The binder covers a patch of helices, strands and loops on a DsrH/TusB family sulfur metabolism protein from Methylicorpusculum. This surface mixes hydrophobic side chains with acidic and basic ones. The binder is an antibody Fv, and all structures and binding effects described here are computed predictions that may be mistaken.

Target: MLHLVFESSPEPIVLERIDKGDDVVFIGMSVQRLISQAFKEKIRGLSKEIKWYALQDALLIHGIQPSEFPDNIEVIGYLDLIRLTTVNEVIHSWS

Starting binder: VH: QVQLVQSGAEVRKPGASVKVSCKASGDTSTDYLISWVRQAPGQGLEWMGSIDPVYGGAAYAQKFQGRVTITADESTSTAYMELSSLRSEDTAIYYCARQVIMEHPFPSWGKGTLVTVSS VL: DIQMTQSPSTLSASIGDRVTITCRASEGIKKKVAWYQQKPGKAPKLLIYKASTLESGAPSRFSGSGSGTDFTLTISSLQPDDFATYYCQQTLTEFLTFGGGTKLEIK

Co-folded model of the target and the binder:
Amino acid sequence: MLHLVFESSPEPIVLERIDKGDDVVFIGMSVQRLISQAFKEKIRGLSKEIKWYALQDALLIHGIQPSEFPDNIEVIGYLDLIRLTTVNEVIHSWS
Amino acid sequence: QVQLVQSGAEVRKPGASVKVSCKASGDTSTDYLISWVRQAPGQGLEWMGSIDPVYGGAAYAQKFQGRVTITADESTSTAYMELSSLRSEDTAIYYCARQVIMEHPFPSWGKGTLVTVSS
Amino acid sequence: DIQMTQSPSTLSASIGDRVTITCRASEGIKKKVAWYQQKPGKAPKLLIYKASTLESGAPSRFSGSGSGTDFTLTISSLQPDDFATYYCQQTLTEFLTFGGGTKLEIK
Repeated sequence: MLHLVFESSPEPIVLERIDKGDDVVFIGMSVQRLISQAFKEKIRGLSKEIKWYALQDALLIHGIQPSEFPDNIEVIGYLDLIRLTTVNEVIHSWS
Repeated sequence: QVQLVQSGAEVRKPGASVKVSCKASGDTSTDYLISWVRQAPGQGLEWMGSIDPVYGGAAYAQKFQGRVTITADESTSTAYMELSSLRSEDTAIYYCARQVIMEHPFPSWGKGTLVTVSS
Repeated sequence: DIQMTQSPSTLSASIGDRVTITCRASEGIKKKVAWYQQKPGKAPKLLIYKASTLESGAPSRFSGSGSGTDFTLTISSLQPDDFATYYCQQTLTEFLTFGGGTKLEIK
């Protein structure tokens, strides 16, 4: 399953519904959560089979540097994002 | 194992356009982007842009925005790079390469196409 | 754009030497660096990705290290086949940039 996370307010609920093998992409304002210590601690307790991504353009808009968030969160571009949407049969958007 | 077969050398005058092809054979996996990288004589490597050969989306380096067009024909496993308004500074070897999606390195390269721009 | 500054631009070394080439990113890129070898008249060949992962088929005398902004490529014992130009590349974003290259010459 692919989780597209646009807003920061639904993030606690998103983290409770992620399962092994899911892909999670932080796209919009939600990238601001990546620098939170609470978020960093929460994802450390989750399965290592979850794949975490942040969209480059969202990081740039919000002034977030890759050094400010955990190394297991990969930076991706639009072409990468399109491919994630095509290889996942189920996509859930969180606004 | 993949082979990237590029079209032959081209000679053009300033102001013309050139279109270089890159055909993938052997391994036709769709898990790669096709990227174009040029190298002027005695110079380093310069990324020009990339295309998704399945979905057709392209990204371009700022320097080449407005002069370069990258396209793909999935039915022939061929990508194309067209560079317009050629100048003498565009004389270079133009490589195509497969780019790994998400990780972005180039594990496979074509042999290059020499484009010479001379008056 | 993320600039990659590579040094030295030219390096002379003897067979058997330990060789180190460096690359500095203009901003933190974690471990998102690739290294390429290019011989005259040939296309570049991928050696290292993710800063330290050796590409399949690359000789084990090649190693990479670094994180953040500072990265190195090391050849533990230089062989005749290793005289070439080496490029680093940032792989953090899809807007890719290369270092200026290091030409490794026989002393």

Numbering is sequential along each chain. Binder residues are labelled heavy or light, and unlabelled residues belong to the target. Each design is compared with the baseline, the best binder so far.

## Design 1: heavy Tyr32Asp/light Lys30Tyr

Heavy Tyr32 only grazes Arg83. Light Lys30 hydrogen-bonds to the backbone of the Pro66–Pro70 stretch and forms a salt bridge with Asp71. This variant is predicted to bind less tightly than the starting binder, which remains the baseline.

Heavy Asp32 stays marginal. Light Tyr30 lies against Pro66, Phe69 and Val75 but loses the lysine's polar bonds, a plausible cost, although the two mutations cannot be separated.

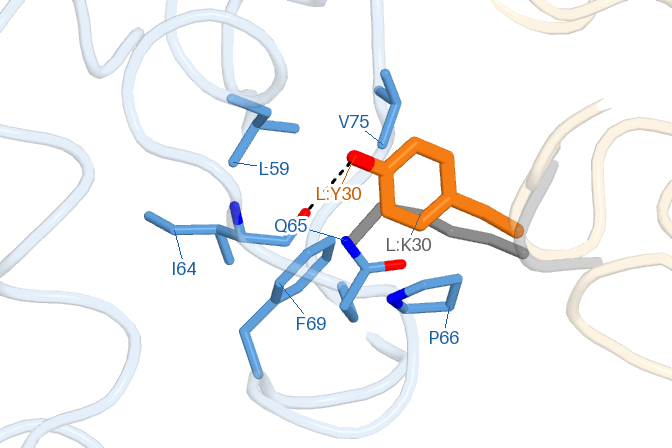
Light Lys30Tyr near Pro66, Phe69 and Val75, with the old binder laid onto the new pose, the old side chain gray, the new one orange and target residues blue. Throughout, dashed lines are the polar contacts of just the one model drawn; the discussion ignores those that don't recur across predictions.

## Design 2: light Thr93His

Light Thr93, in CDR-L3, rests against Gln56. For this binder, the mutation is modelled as binding-neutral and is not adopted. Histidine makes the same contact, so its ring apparently fits without adding much.

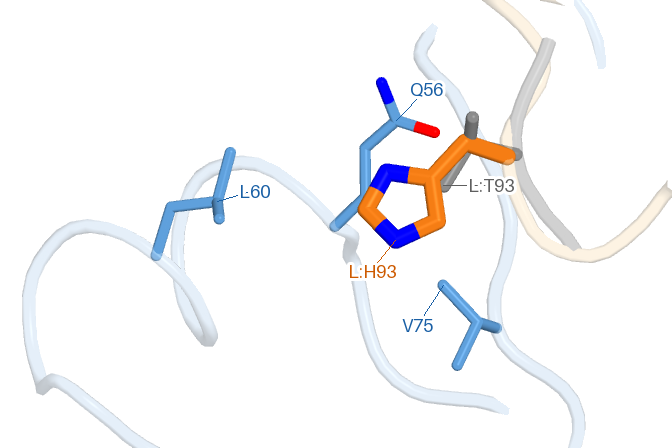
Light Thr93His with Gln56, Leu60 and Val75.

## Design 3: light Lys30Arg

Light Lys30 reaches from CDR-L1 to Asp71 and the nearby loop backbone. Carrying arginine here, the binder is expected to attach more firmly, and this design becomes the baseline.

Light Arg30 hydrogen-bonds to the backbone of Pro66, Pro70, Asp71 and Ile73. Its guanidinium group keeps the positive charge while spreading hydrogen-bond donors more widely, which probably suits these backbone carbonyls.

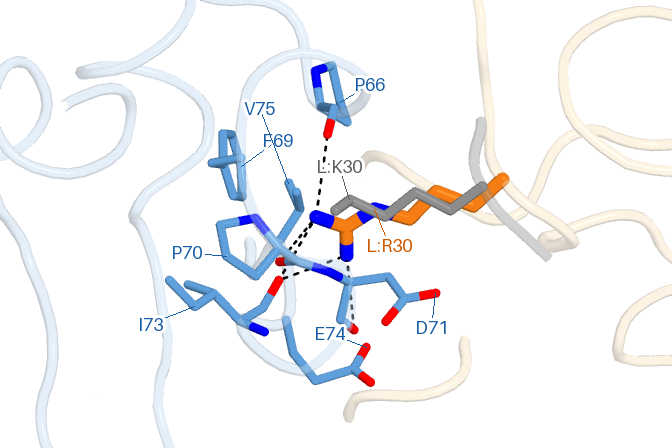
Light Lys30Arg with Pro66, Pro70, Asp71 and Ile73.

## Design 4: heavy Met102Tyr/light Glu94Leu

Heavy Met102 touches Asp80 and Leu84. Light Glu94 sits against Gly77, near the like-charged Asp57, and hydrogen-bonds to the Tyr78 backbone. The variant is predicted to bind less tightly and is set aside.

Heavy Tyr102 preserves the methionine's contacts. Light Leu94 touches Gly77 and Leu79 but cannot make the glutamate's hydrogen bond, a loss that may outweigh any relief from charge repulsion.

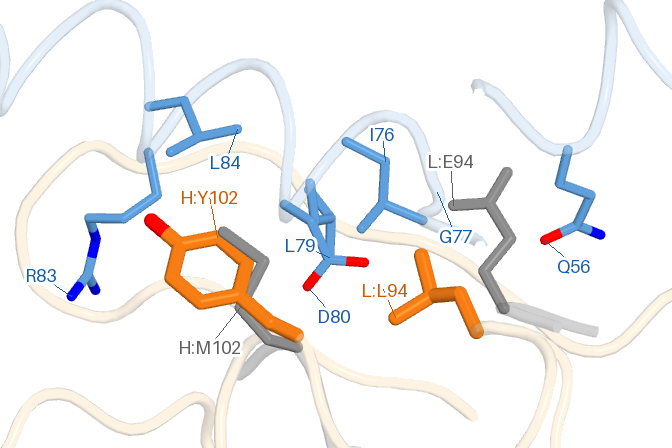
Heavy Met102Tyr/light Glu94Leu with Gly77, Leu79, Asp80 and Leu84.

## Design 5: heavy Val54Leu/Ala59Val

In CDR-H2, heavy Val54 skims Arg83 and heavy Ala59 meets Leu79. The pair is computed to be binding-neutral, and the baseline stands. Both larger side chains keep the same partners, suggesting room for bulk but little reward for it.

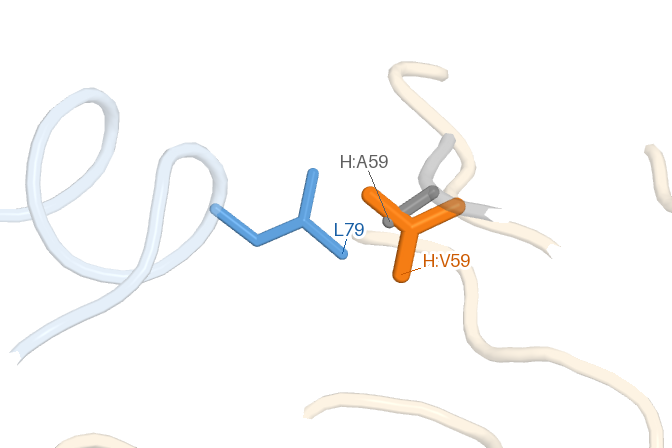
Heavy Ala59Val with Leu79.

## Design 6: heavy Tyr55Asn/light Thr93His

Heavy Tyr55 lies against Arg83 and Thr86, and light Thr93 against Gln56. With both mutations, the binder is expected to attach more firmly, and both are carried forward.

Heavy Asn55 touches Ile82 and hydrogen-bonds to Thr86, while light His93 keeps the Gln56 contact. Elsewhere, heavy Val54 settles against Arg83 and light Glu94 gains a hydrogen bond to the Leu79 backbone. Since light Thr93His alone was neutral in an earlier background, the small polar asparagine is the likelier contributor.

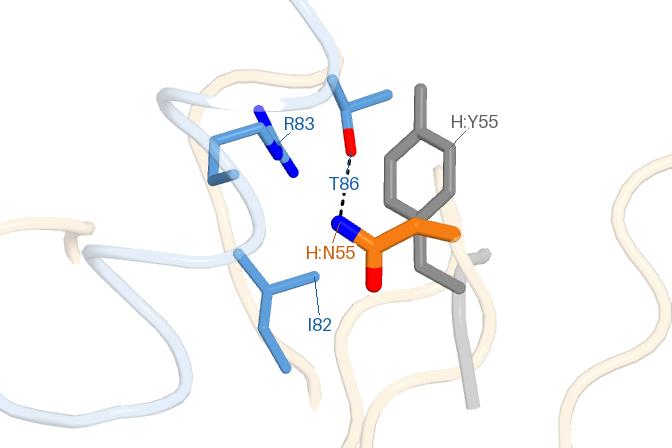
Heavy Tyr55Asn with Ile82, Arg83 and Thr86.

## Design 7: heavy His104Arg/light Phe95Trp

Heavy His104, in CDR-H3, hydrogen-bonds to Asp80, and light Phe95 hardly reaches Gln56. This variant is predicted to bind more tightly and becomes the baseline.

Heavy Arg104 forms a salt bridge with Asp80 and a hydrogen bond to the Val75 backbone. The larger ring of light Trp95 covers Asp57 and Leu60, and light His93 now also meets Leu60. Both charge pairing and added packing could contribute.

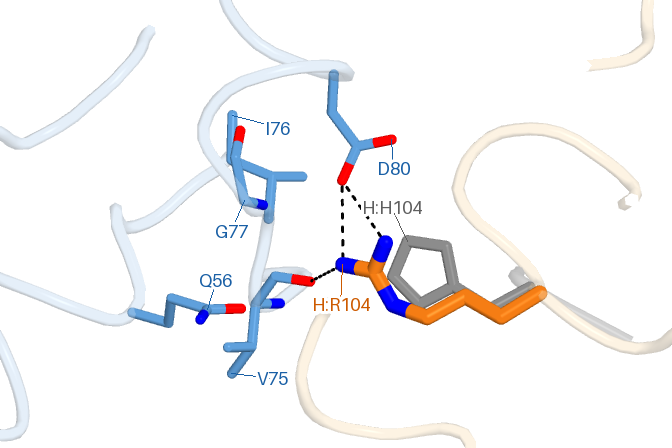
Heavy His104Arg with Val75 and Asp80.

## Design 8: heavy Asn55Leu/Ala58Val

Heavy Asn55 touches Ile82 and hydrogen-bonds to Thr86, while heavy Ala58 just brushes Leu79. In the model, the pair hinders binding and is dropped.

Heavy Val58 remains peripheral. Heavy Leu55 contacts Ile82, Arg83 and Thr86 but, like the earlier tyrosine, makes no hydrogen bond there. This suggests that a well-placed polar group matters more than bulk at this position.

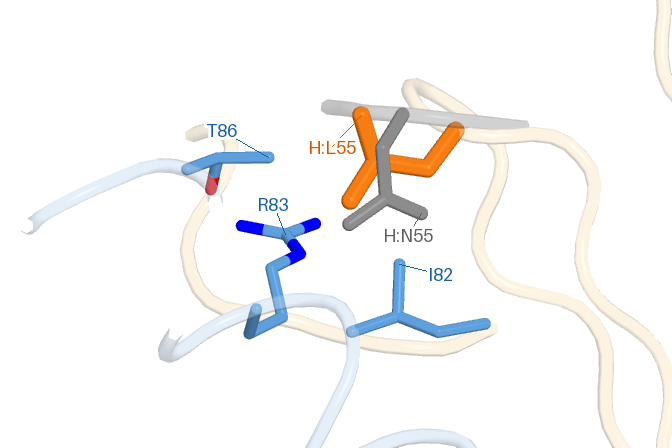
Heavy Asn55Leu with Ile82, Arg83 and Thr86.

## Design 9: heavy Arg104Pro/light Arg30Ile

Heavy Arg104 pairs with Asp80 and light Arg30 with Asp71, and both bond to target backbone. Carrying these mutations, the binder is expected to attach far less firmly, so the arginines stay.

Heavy Pro104 has no lasting contact, and light Ile30 touches only Pro66. Losing charge pairing and hydrogen bonds at both sites probably explains the large drop, and proline may also distort CDR-H3.

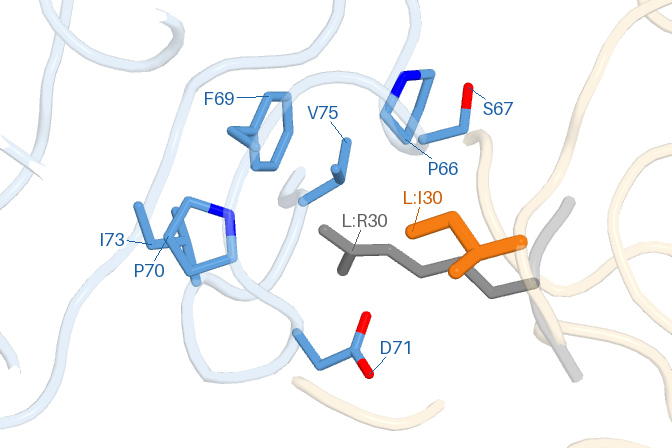
Light Arg30Ile with Pro66, Pro70, Asp71 and Ile73.

## Design 10: heavy Leu33Val/Asp52Thr

Heavy Leu33 grazes Leu79, and heavy Asp52 forms a salt bridge with Arg83. The variant is predicted to bind far less tightly and is not kept.

Both new residues only skim Leu79. The salt bridge disappears, as do the contacts of heavy Thr30 and heavy Val54 with Arg83 and the hydrogen bond from heavy Asn55 to Thr86. The aspartate may hold Arg83 in place for its neighbours, though its role is not isolated here.

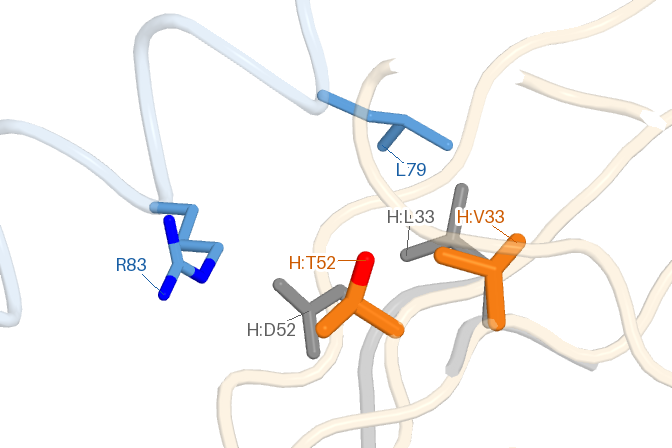
Heavy Leu33Val/Asp52Thr with Leu79 and Arg83.

## Design 11: heavy Arg104Ile

Heavy Arg104 engages Asp80 and the Val75 backbone. Replacing it is computed to hinder binding, and the baseline is unchanged. Isoleucine finds no stable partner. This single mutation supports the value of a long, positive side chain here, independently of any distortion by proline.

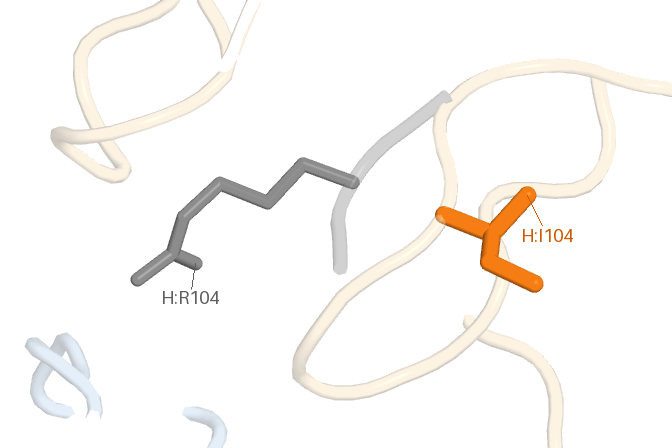
Heavy Arg104Ile, with the old binder laid onto the new pose and no target residue near enough to draw.

## Design 12: light Glu94Asn

Light Glu94 lies along Gly77, Tyr78 and Leu79 and hydrogen-bonds to the backbone of the latter two, close to the like-charged Asp80. With asparagine, the binder is expected to attach less firmly, so glutamate is retained.

Light Asn94 keeps the Gly77 contact and its own backbone bond to Gln56 but loses Tyr78 and Leu79. Backbone NH groups at the start of a helix often welcome a carboxylate, which could explain why neither asparagine nor leucine appears to substitute well.

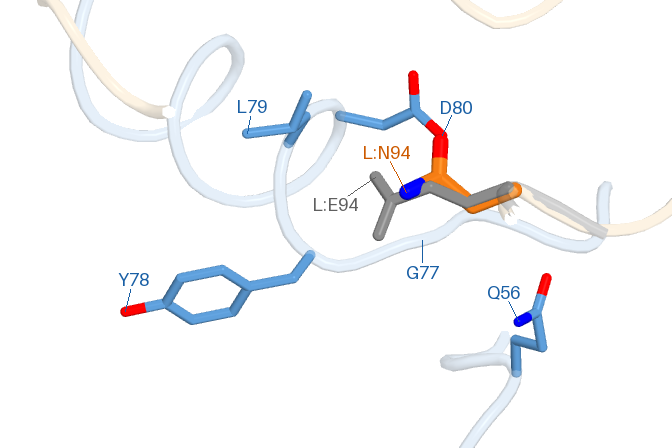
Light Glu94Asn with Gln56, Gly77, Tyr78 and Leu79.

## Design 13: heavy Thr30Trp

Heavy Thr30, in CDR-H1, hydrogen-bonds to Arg83 through its own backbone. The variant is predicted to bind about as tightly as the baseline and is not adopted. Tryptophan preserves that bond and adds no contact, so the side chain seems to matter little.

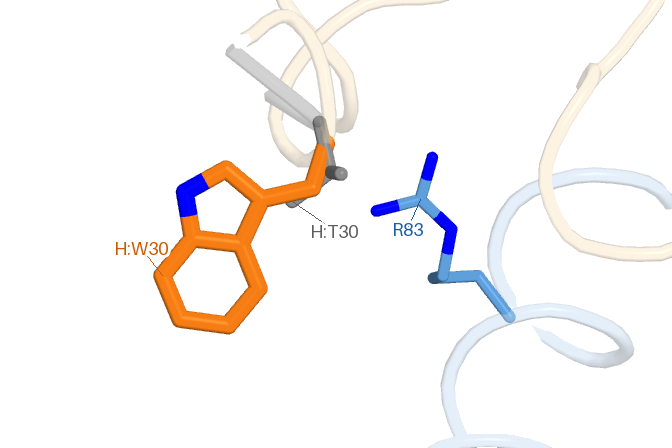
Heavy Thr30Trp with Arg83.

## Design 14: heavy Ile101Val/light Lys32Asp

Heavy Ile101 rests against Arg83, and light Lys32 forms a salt bridge with Glu74. Together the mutations are modelled to hinder binding and are discarded.

Heavy Val101 still meets Arg83. Light Asp32 loses touch with the target, and the salt bridge between light Arg30 and Asp71 also goes. Reversing the charge opposite an acidic patch is the likelier cause.

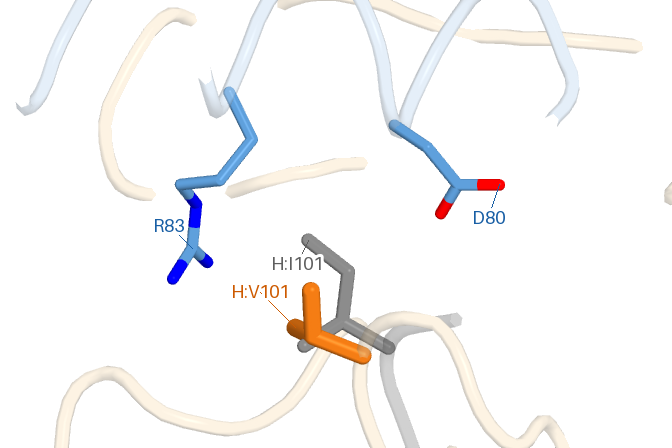
Heavy Ile101Val with Asp80 and Arg83.

## Design 15: heavy Asp31Glu/Ile101Tyr

Heavy Asp31 lies at the fringe of Arg83, while heavy Ile101 presses against it. Carrying both mutations, the binder is expected to attach about as firmly, and the baseline stands.

Heavy Glu31 makes no persistent contact, and heavy Tyr101 keeps Arg83. Heavy Met102 gains Ile76 but loses Leu84 and its backbone bond to Asp80, and heavy Asn55 loses its bond to Thr86. The contacts do not explain why these losses cost so little.

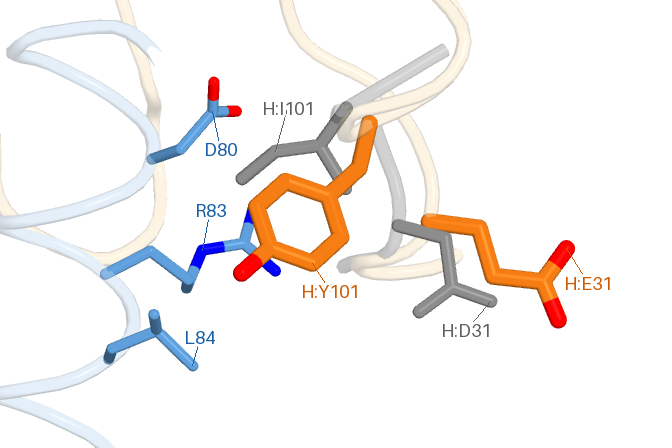
Heavy Asp31Glu/Ile101Tyr with Asp80, Arg83 and Leu84.

## What the predictions favor

The best binder is design 7, which carries heavy Tyr55Asn/His104Arg and light Lys30Arg/Thr93His/Phe95Trp. It is predicted to bind far more tightly than the starting binder, with a confidently modelled interface.

Final binder: VH: QVQLVQSGAEVRKPGASVKVSCKASGDTSTDYLISWVRQAPGQGLEWMGSIDPVNGGAAYAQKFQGRVTITADESTSTAYMELSSLRSEDTAIYYCARQVIMERPFPSWGKGTLVTVSS VL: DIQMTQSPSTLSASIGDRVTITCRASEGIRKKVAWYQQKPGKAPKLLIYKASTLESGAPSRFSGSGSGTDFTLTISSLQPDDFATYYCQQTLHEWLTFGGGTKLEIK

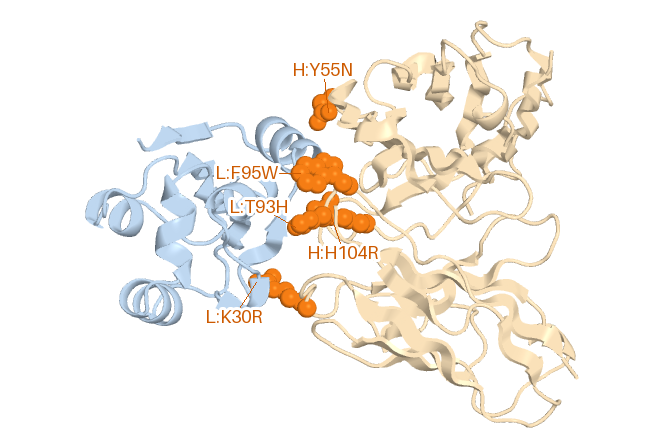
The final complex, with the target pale blue, the binder pale orange and side chains that differ from the start as orange spheres.

The predictions favor matched charges combined with hydrogen bonds to target backbone. The acidic residues call for arginine at light 30 near Asp71, lysine at light 32 opposite Glu74, and arginine at heavy 104 opposite Asp80. Arg83 is best served by aspartate at heavy 52, and the Tyr78–Leu79 backbone by glutamate at light 94, despite the acids nearby.

Around these anchors, the models favor a small polar residue at heavy 55 near Thr86 and, less certainly, a large aromatic at light 95 over Leu60. Extra bulk at heavy 30, 54 or 59 brings no predicted gain. The changes to avoid are those that trade the charged anchors for hydrophobic or shorter neutral side chains, or that place an acid opposite Glu74.